The target is the phage gp6-like head-tail connector protein from Aneurinibacillus: MVRLVIPPLAEPLSLEEAKMHLRVEYDDEDAMIQSLIRAAREYCENFQRRAYVSQVWELYLDTFPAQIELPRPPLLSVEAITYRDAKGEQHTLSPDAYIIDAATEPGRVFITSAPKIALFPASPVTIRFVAGYEPVITDGNTDYAAGVPDAVKQAMRLLIGHWYENREAVTIGQMPTAVPFSVEALLWQDRVF

The starting design is a 63-residue minibinder: HHHDEDLEELEEEMKELFRMFLEALRKNRKEPKGPGSPFFSKEARKLFKKLQRVYERYQAKQQ

This is the structural model for those sequences.
Amino acid sequence: MVRLVIPPLAEPLSLEEAKMHLRVEYDDEDAMIQSLIRAAREYCENFQRRAYVSQVWELYLDTFPAQIELPRPPLLSVEAITYRDAKGEQHTLSPDAYIIDAATEPGRVFITSAPKIALFPASPVTIRFVAGYEPVITDGNTDYAAGVPDAVKQAMRLLIGHWYENREAVTIGQMPTAVPFSVEALLWQDRVF
Amino acid sequence: HHHDEDLEELEEEMKELFRMFLEALRKNRKEPKGPGSPFFSKEARKLFKKLQRVYERYQAKQQ
Repeated sequence: MVRLVIPPLAEPLSLEEAKMHLRVEYDDEDAMIQSLIRAAREYCENFQRRAYVSQVWELYLDTFPAQIELPRPPLLSVEAITYRDAKGEQHTLSPDAYIIDAATEPGRVFITSAPKIALFPASPVTIRFVAGYEPVITDGNTDYAAGVPDAVKQAMRLLIGHWYENREAVTIGQMPTAVPFSVEALLWQDRVF
Repeated sequence: HHHDEDLEELEEEMKELFRMFLEALRKNRKEPKGPGSPFFSKEARKLFKKLQRVYERYQAKQQ
């Protein structure tokens, strides 16, 4: 059980980069092109089962297992592990009770000292984590896309171009569902299962 | 009305809070928790709660 809590606040490909690829010079279609950028990013993220730009997820568990694999690599950080007791009161697990391994994909959490209390019956354990490629932060500026692989950015360009060229099919109420094979070839190498 | 300005202001606030949240988390990444590291968790958690409230306001105004 995993939930996106804070979506990425930037895209791997900027509006200007997308317009350059499409050879579009006017601003009339900006909202539509921004929607294509979002759709391309979501498609690629779902295909690879990753998170690209920093975003916050929560994983829900029924117990404290010894080892937890976090989805949507790469793992940047674990902000907190919380749990509800049998009375429904929420607690924060001590940082001394777990170890984080962000060096592998998937990222992992090892619970070394689980609470010895009865837990709330439904999804009592929550892991809040940040997923995405490392941003570059300098003097009030943040480049969220800096760590996103070029193959992903290129796959996004191809998707956006494909959907843009076929945008009239959407007007008839039929969305093109075929994805160019080159998109999948670009994404396959870093796909997680 | 000035709904677009409100959304822009909320977006900028969210971006700044997210940046601060990531910086708070990054400060302790080598050692995810040291002894008594509740202060690190406190700072990042406070920033996250504020970020979440701003995000909820942003979502409400998009509708």

The site consists mostly of target strands and nearby loops. It combines hydrophobic residues (Ile6, Pro7, Leu9, Val56, Val130) with polar and charged ones (Ser54, Ser77, Glu79, Arg128, Glu134), and the binder lays two helices against it. All structures and outcomes here are computed, so any change in binding is a prediction and not a measurement. Each round tests one swap in the binder against the reference, meaning the best design so far.

What does F18Y do, given that Phe18 in the binder's first helix rests on the target's Leu9, Ser54, Gln55 and Val56?

Predicted affinity is far lower, and the starting design remains the reference. The variant cannot be placed reliably on the target. Tyrosine adds only a hydroxyl, so the spot probably lacks either room or a hydrogen-bond partner for it.

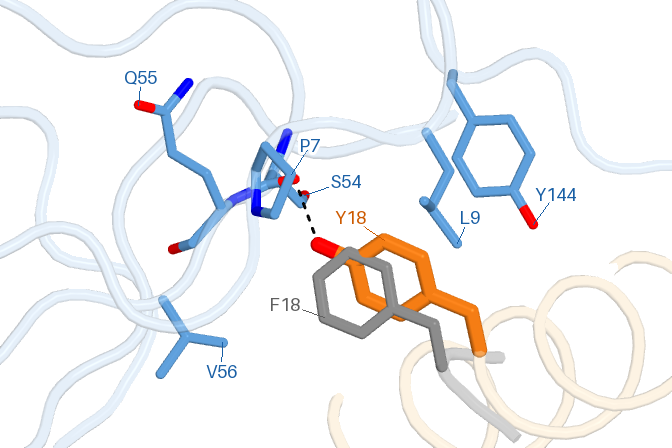
F18Y is shown with the old side chain in gray, the new one in orange, and target residues including Leu9, Ser54 and Val56 in blue. Here and below, any dashes link polar atoms that lie close in one sampled model; a bond that most other predictions lack is treated as absent in the text.

In the binder's second helix, Phe48 lies against the target's Ile6, Val56 and Arg128. How does F48Y fare?

It ranks worse and is dropped. Tyr48 keeps those neighbors, reaches the target's Glu79 and hydrogen-bonds to Arg128, but the binder shifts. Contacts form with the target's Tyr144, Ile100 and Ser77, while the binder's Lys15, Phe18 and Phe21 part from Leu9, Val56 and Glu79, respectively. Accommodating the hydroxyl may cost more than its hydrogen bond returns.

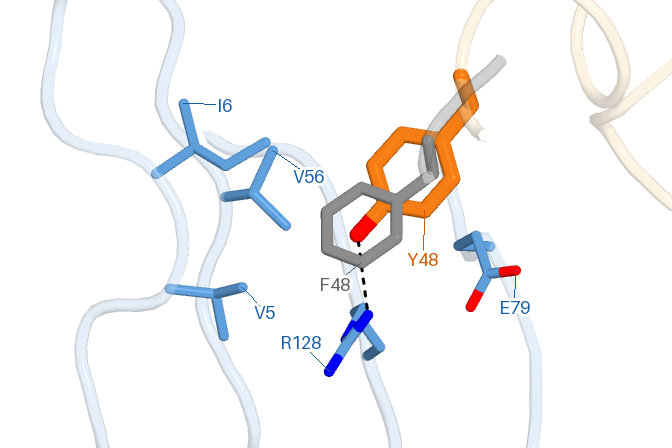
F48Y is shown with the target's Ile6, Val56, Glu79 and Arg128.

Leu22, in the binder's first helix, touches the target's Ser54 and Val130. What follows from L22M?

The swap is predicted to be neutral, and the reference keeps leucine. Met22 has the same partners, while the binder's Phe18 trades the target's Val56 for Ile6 and Tyr144. A flexible hydrophobic chain of similar volume apparently does the same job.

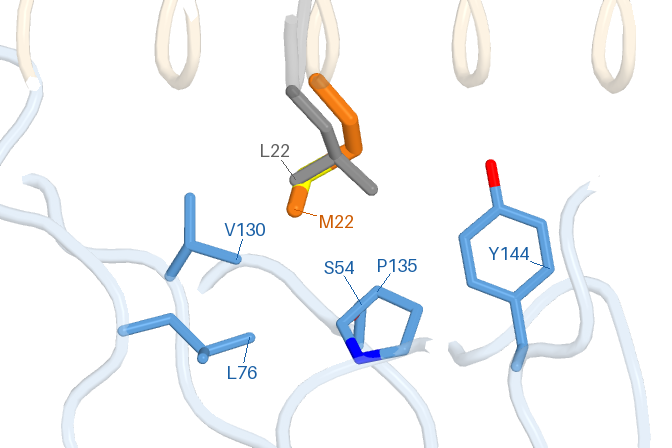
L22M is shown with the target's Ser54, Val130 and Tyr144.

What happens with Y55M, which replaces a second-helix tyrosine lying on the target's Ile6 and Pro7?

The variant underperforms badly in silico and is set aside. No dependable model of the complex emerges. Aromatic rings often stack well on proline, and methionine may be a poor substitute for that flat face.

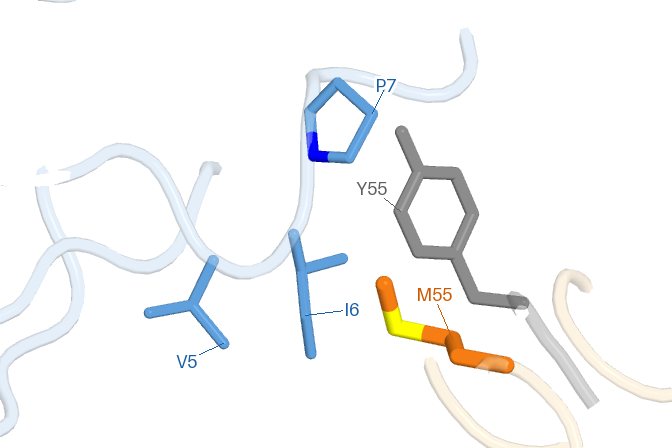
Y55M is shown with the target's Val5, Ile6 and Pro7.

And how does Y55W fare at that same contact with the target's Ile6 and Pro7?

It also ranks far lower, so Tyr55 stays. The binder's placement is again uncertain. Being aromatic is evidently not enough: tyrosine's particular size and shape, or its hydroxyl, may be what both replacements lack.

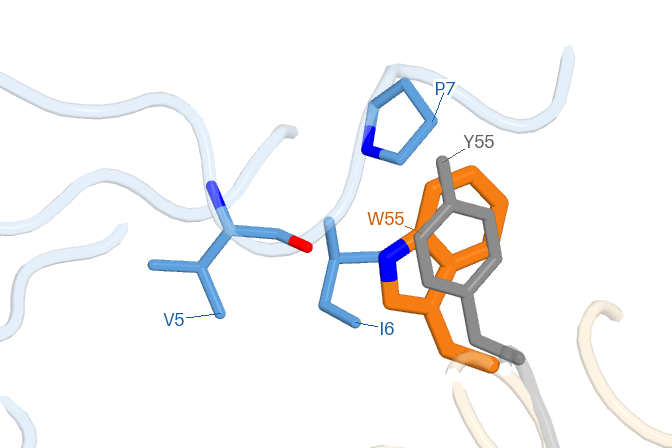
Y55W is shown beside the target's Val5, Ile6 and Pro7.

The binder's Leu25 reaches from the first helix to the target's Ser77 and Glu79. What is the effect of L25E?

The swap is predicted to be strongly deleterious and is discarded. There is no trustworthy bound structure to inspect, but a carboxylate here would plausibly repel Glu79 and be costly to strip of water.

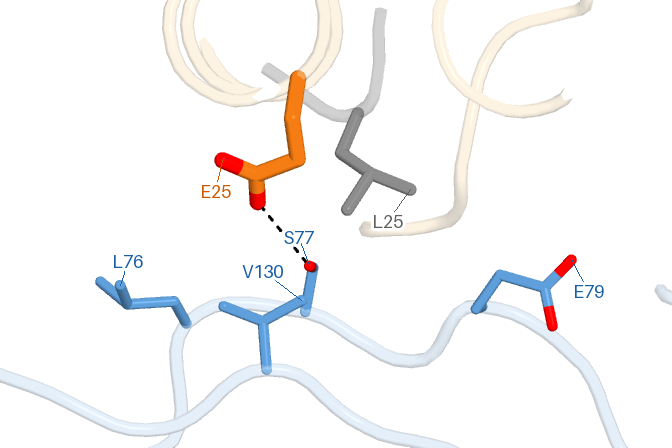
L25E is shown with the target's Ser77, Glu79 and Val130.

What does L22Y do where the binder's leucine meets the target's Ser54 and Val130?

It ranks far worse than the reference, and no convincing binding arrangement is found. Since methionine is tolerated, the trouble could be either the rigid, bulky ring or its hydroxyl.

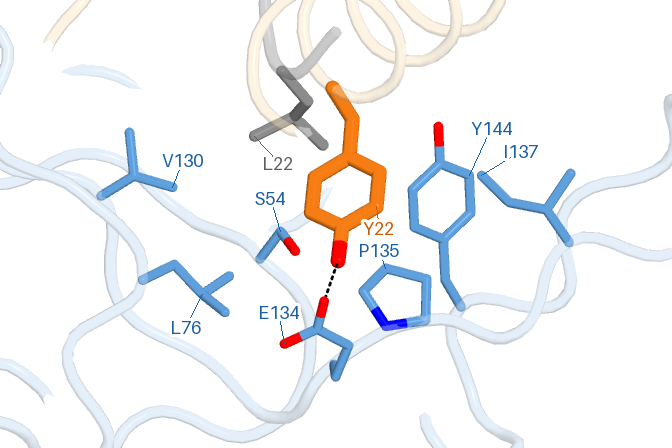
L22Y is shown with the target's Ser54, Val130, Pro135 and Tyr144.

Arg29, in the binder's first helix, forms a salt bridge with the target's Glu134. How does R29K compare?

Predicted affinity is lower, and arginine is retained. Lys29 still makes the salt bridge, and the binder's Leu22 even gains the target's Tyr144, so the contacts do not explain the drop. Arginine's longer reach and broad guanidinium group may offer better pairing geometry.

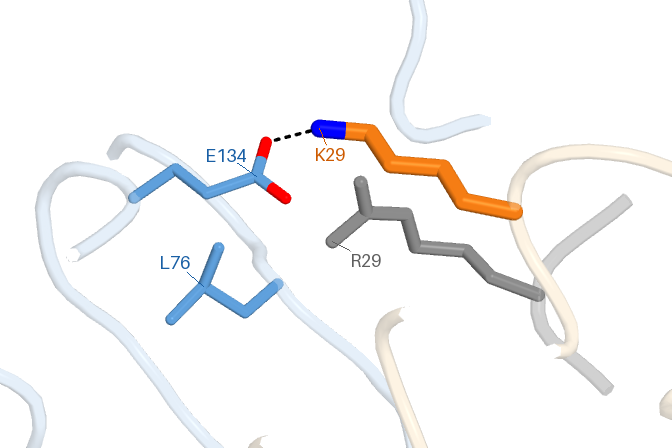
R29K is shown with the target's Leu76 and Glu134.

Returning to the binder's Leu22 and its target partners Ser54 and Val130, what comes of L22F?

This variant ranks far lower and is not kept. Like the tyrosine version, it has no well-defined position on the target. Phenylalanine carries no hydroxyl, which points to the ring's bulk or rigidity as the shared problem.

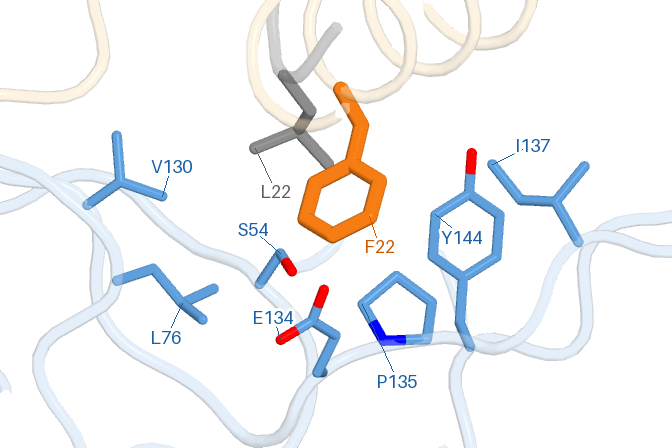
L22F is shown with the target's Ser54, Val130, Pro135 and Tyr144.

What if R29I puts a branched hydrophobic residue in place of the arginine paired with the target's Glu134?

Predicted affinity is much lower, leaving the reference unchanged. The salt bridge is gone, and Ile29 only grazes the target's Leu76 and Glu134. The binder's Lys15, Phe18 and Leu25 also lose touch with Leu9, Val56 and Glu79, respectively. Alongside the milder loss with lysine, this suggests that the position needs both length and positive charge.

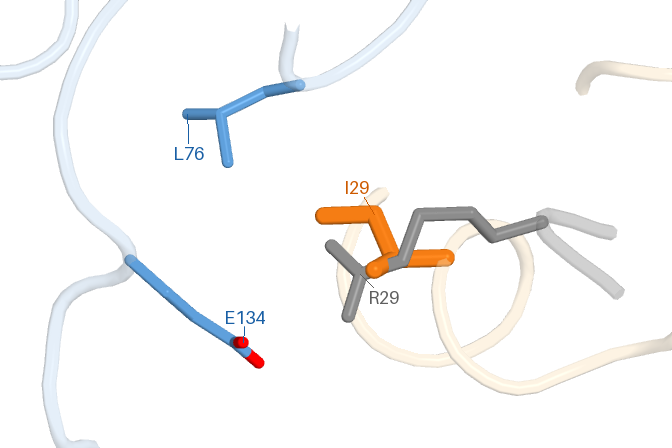
R29I is shown with the target's Leu76 and Glu134.

How does F18L rank, when the original ring spans the target's Leu9, Ser54, Gln55 and Val56?

It ranks lower, so Phe18 remains. Leu18 reaches only Leu9, and the target's Glu79 exchanges the binder's Leu25 for Phe48. Leucine seems to underfill a space that phenylalanine fits and that tyrosine may overfill.

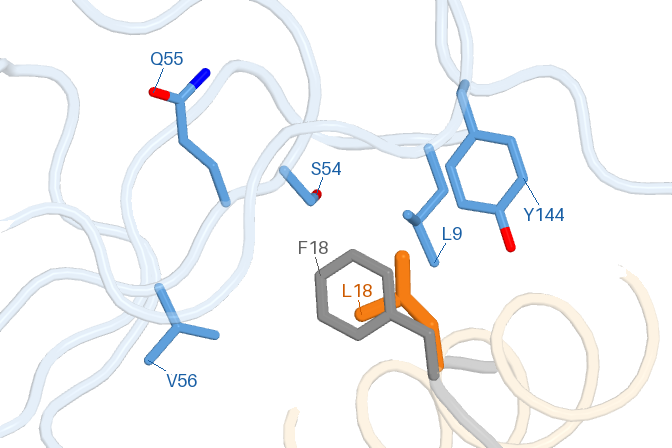
F18L is shown with the target's Leu9, Ser54, Gln55 and Val56.

Phe21, in the binder's first helix, leans on the target's Glu79 and Val130. What does F21N bring?

The variant underperforms by a wide margin in silico and is dropped. Asn21 hydrogen-bonds to Glu79 but gives up Val130, and the binder moves. Its Met14, Lys15 and Phe18 find new contacts, while its Leu25 leaves Glu79 and its Phe48 leaves Ile6. A small polar group probably cannot repay the loss of the ring's hydrophobic surface.

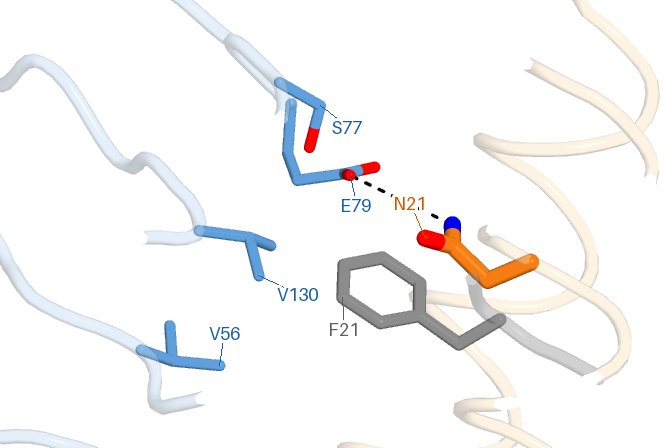
F21N is shown with the target's Val56, Ser77, Glu79 and Val130.

What is the result of L22D, which brings an acid to the leucine's place beside the target's Ser54 and Val130?

It is predicted to be highly deleterious, and Leu22 stays. The complex cannot be modelled with confidence, but burying a charge next to valine is a likely penalty. Taken together, the swaps here suggest a need for a medium-sized, nonaromatic hydrophobic residue.

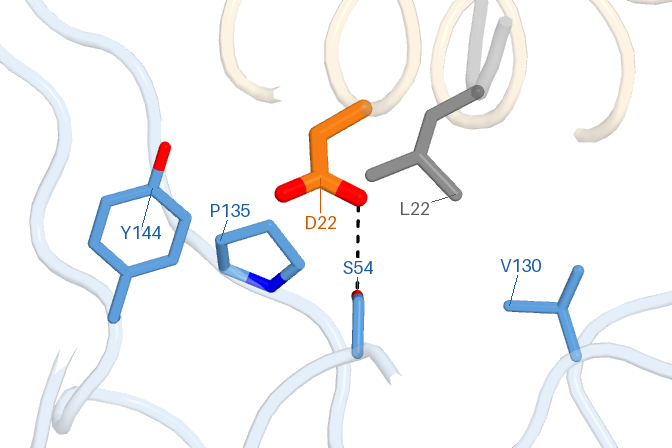
L22D is shown with the target's Ser54, Val130, Pro135 and Tyr144.

Pro38, early in the binder's second helix, has no persistent contact with the target. What does P38H do?

Predicted affinity is higher, and this variant becomes the reference. His38 hydrogen-bonds to the backbone of the target's Leu76, makes a backbone-to-backbone hydrogen bond with Val78, and sits against Ile100 and Ala102. The binder shifts, bringing its Leu22, Leu25 and Pro35 onto the target's Tyr144, Val130 and Pro95, respectively, while its Lys15, Phe18 and Phe21 give up contacts. Unlike proline, histidine can donate hydrogen bonds from both backbone and side chain, which may let it engage the target's strand.

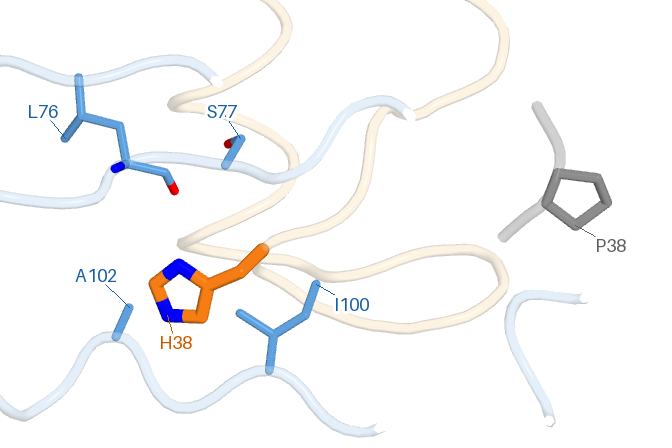
P38H is shown with the target's Leu76, Ser77, Ile100 and Ala102, with the old binder laid onto the new pose.

In the reference carrying His38, the binder's Arg29 pairs with the target's Glu134 and also hydrogen-bonds to Ser77. How does R29K fare in this setting?

It ranks far worse and is not carried forward. Lys29 keeps the salt bridge but bonds to the backbone of the target's Leu76 instead of to Ser77. The binder's Leu25 loses Val130, and its Pro35 loses Pro95. The penalty exceeds that of the earlier round with this swap, perhaps because arginine now links Ser77 and Glu134 and steadies the shifted arrangement.

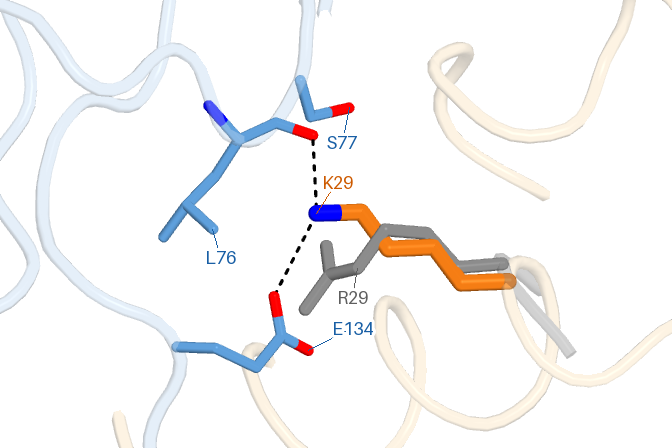
R29K is shown with the target's Leu76, Ser77 and Glu134.

Pro35, in the loop between the binder's helices, now rests against the target's Pro95. What follows from P35G?

The variant underperforms the reference in silico, so proline is kept. Gly35 makes no lasting contact, although the binder's Tyr55 picks up the target's Ile6. Glycine removes the ring and probably loosens the loop, and either could account for the loss.

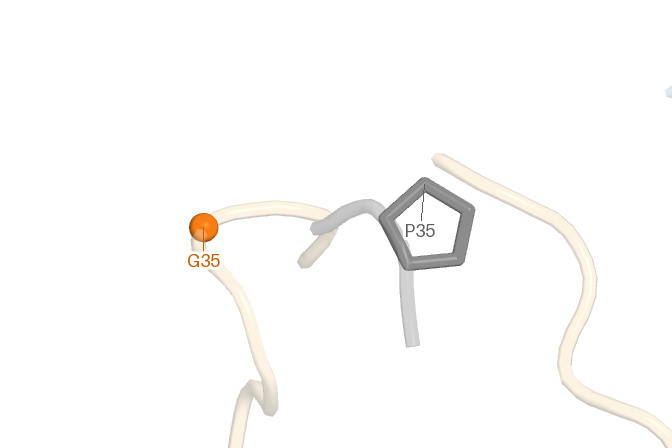
P35G is shown with the old binder laid onto the new pose and no target residue near enough to draw.

Ser41, in the binder's second helix, does not consistently touch the target. What is the effect of S41M?

The swap is predicted to be beneficial and joins P38H in the reference. Met41 lies against the target's Glu79, which the binder's Phe21 and Leu25 now touch as well, and the binder's Lys15 returns to Leu9. Its Arg19, Glu23 and Leu25 lose the target's Thr142, Ile137 and Val130, respectively. The longer side chain plausibly fills a gap along the nonpolar stem of Glu79.

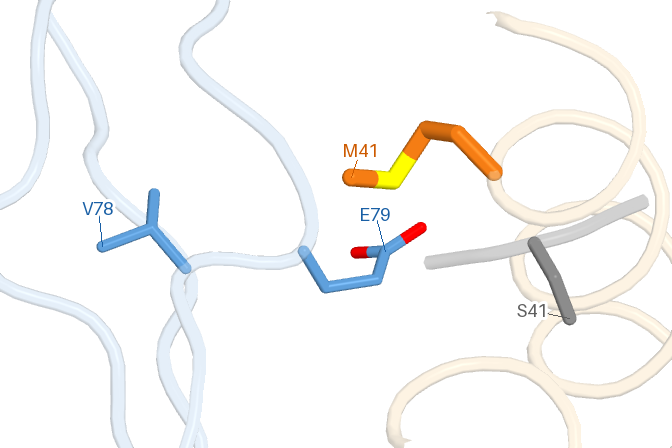
S41M is shown with the target's Val78 and Glu79.

The best design overall carries P38H and S41M and ranks far better in silico than the start: HHHDEDLEELEEEMKELFRMFLEALRKNRKEPKGPGSHFFMKEARKLFKKLQRVYERYQAKQQ

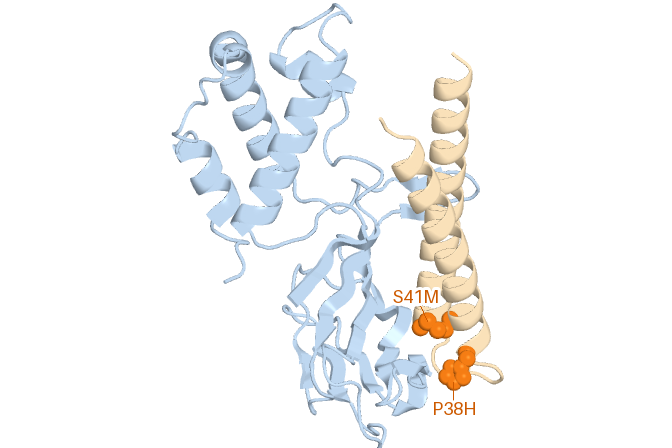
The final complex is shown with the target in pale blue, the binder in pale orange, and the side chains changed by P38H and S41M as orange spheres.

What, then, does this target want from a binder? The predictions favor a closely fitted hydrophobic core. In the final interface, which is modelled with confidence, the binder's Phe18 covers the target's Leu9, Ser54 and Val56, and its Phe21 covers Glu79 and Val130. Its Leu22 meets Ser54 and Tyr144, and its Leu25 meets Ser77 and Glu79. From the second helix, Phe48, the untested Leu51 and Tyr55 gather around the target's Ile6. Among the residues tried, phenylalanine is preferred at 18, 21 and 48, tyrosine at 55, leucine at 25, and leucine or methionine at 22.

Around that core, the predictions favor arginine at binder position 29 for the target's Glu134, Ser77 and Leu76 backbone, along with proline at 35, histidine at 38 and methionine at 41. His38 ends up against the target's Pro95 without its earlier hydrogen bonds, so the reason for its benefit remains uncertain. The binder's Lys33 and Arg45 form salt bridges with the target's Asp96 and Glu79, though no swap tests them.

The predictions argue against adding hydroxyls at binder positions 18 and 48, shrinking the rings at 18 and 21, placing a ring at 22 or an acid at 22 or 25, and replacing Arg29, Pro35 or Tyr55. They favor keeping the core intact and adding contacts from positions that are not yet engaged with the target.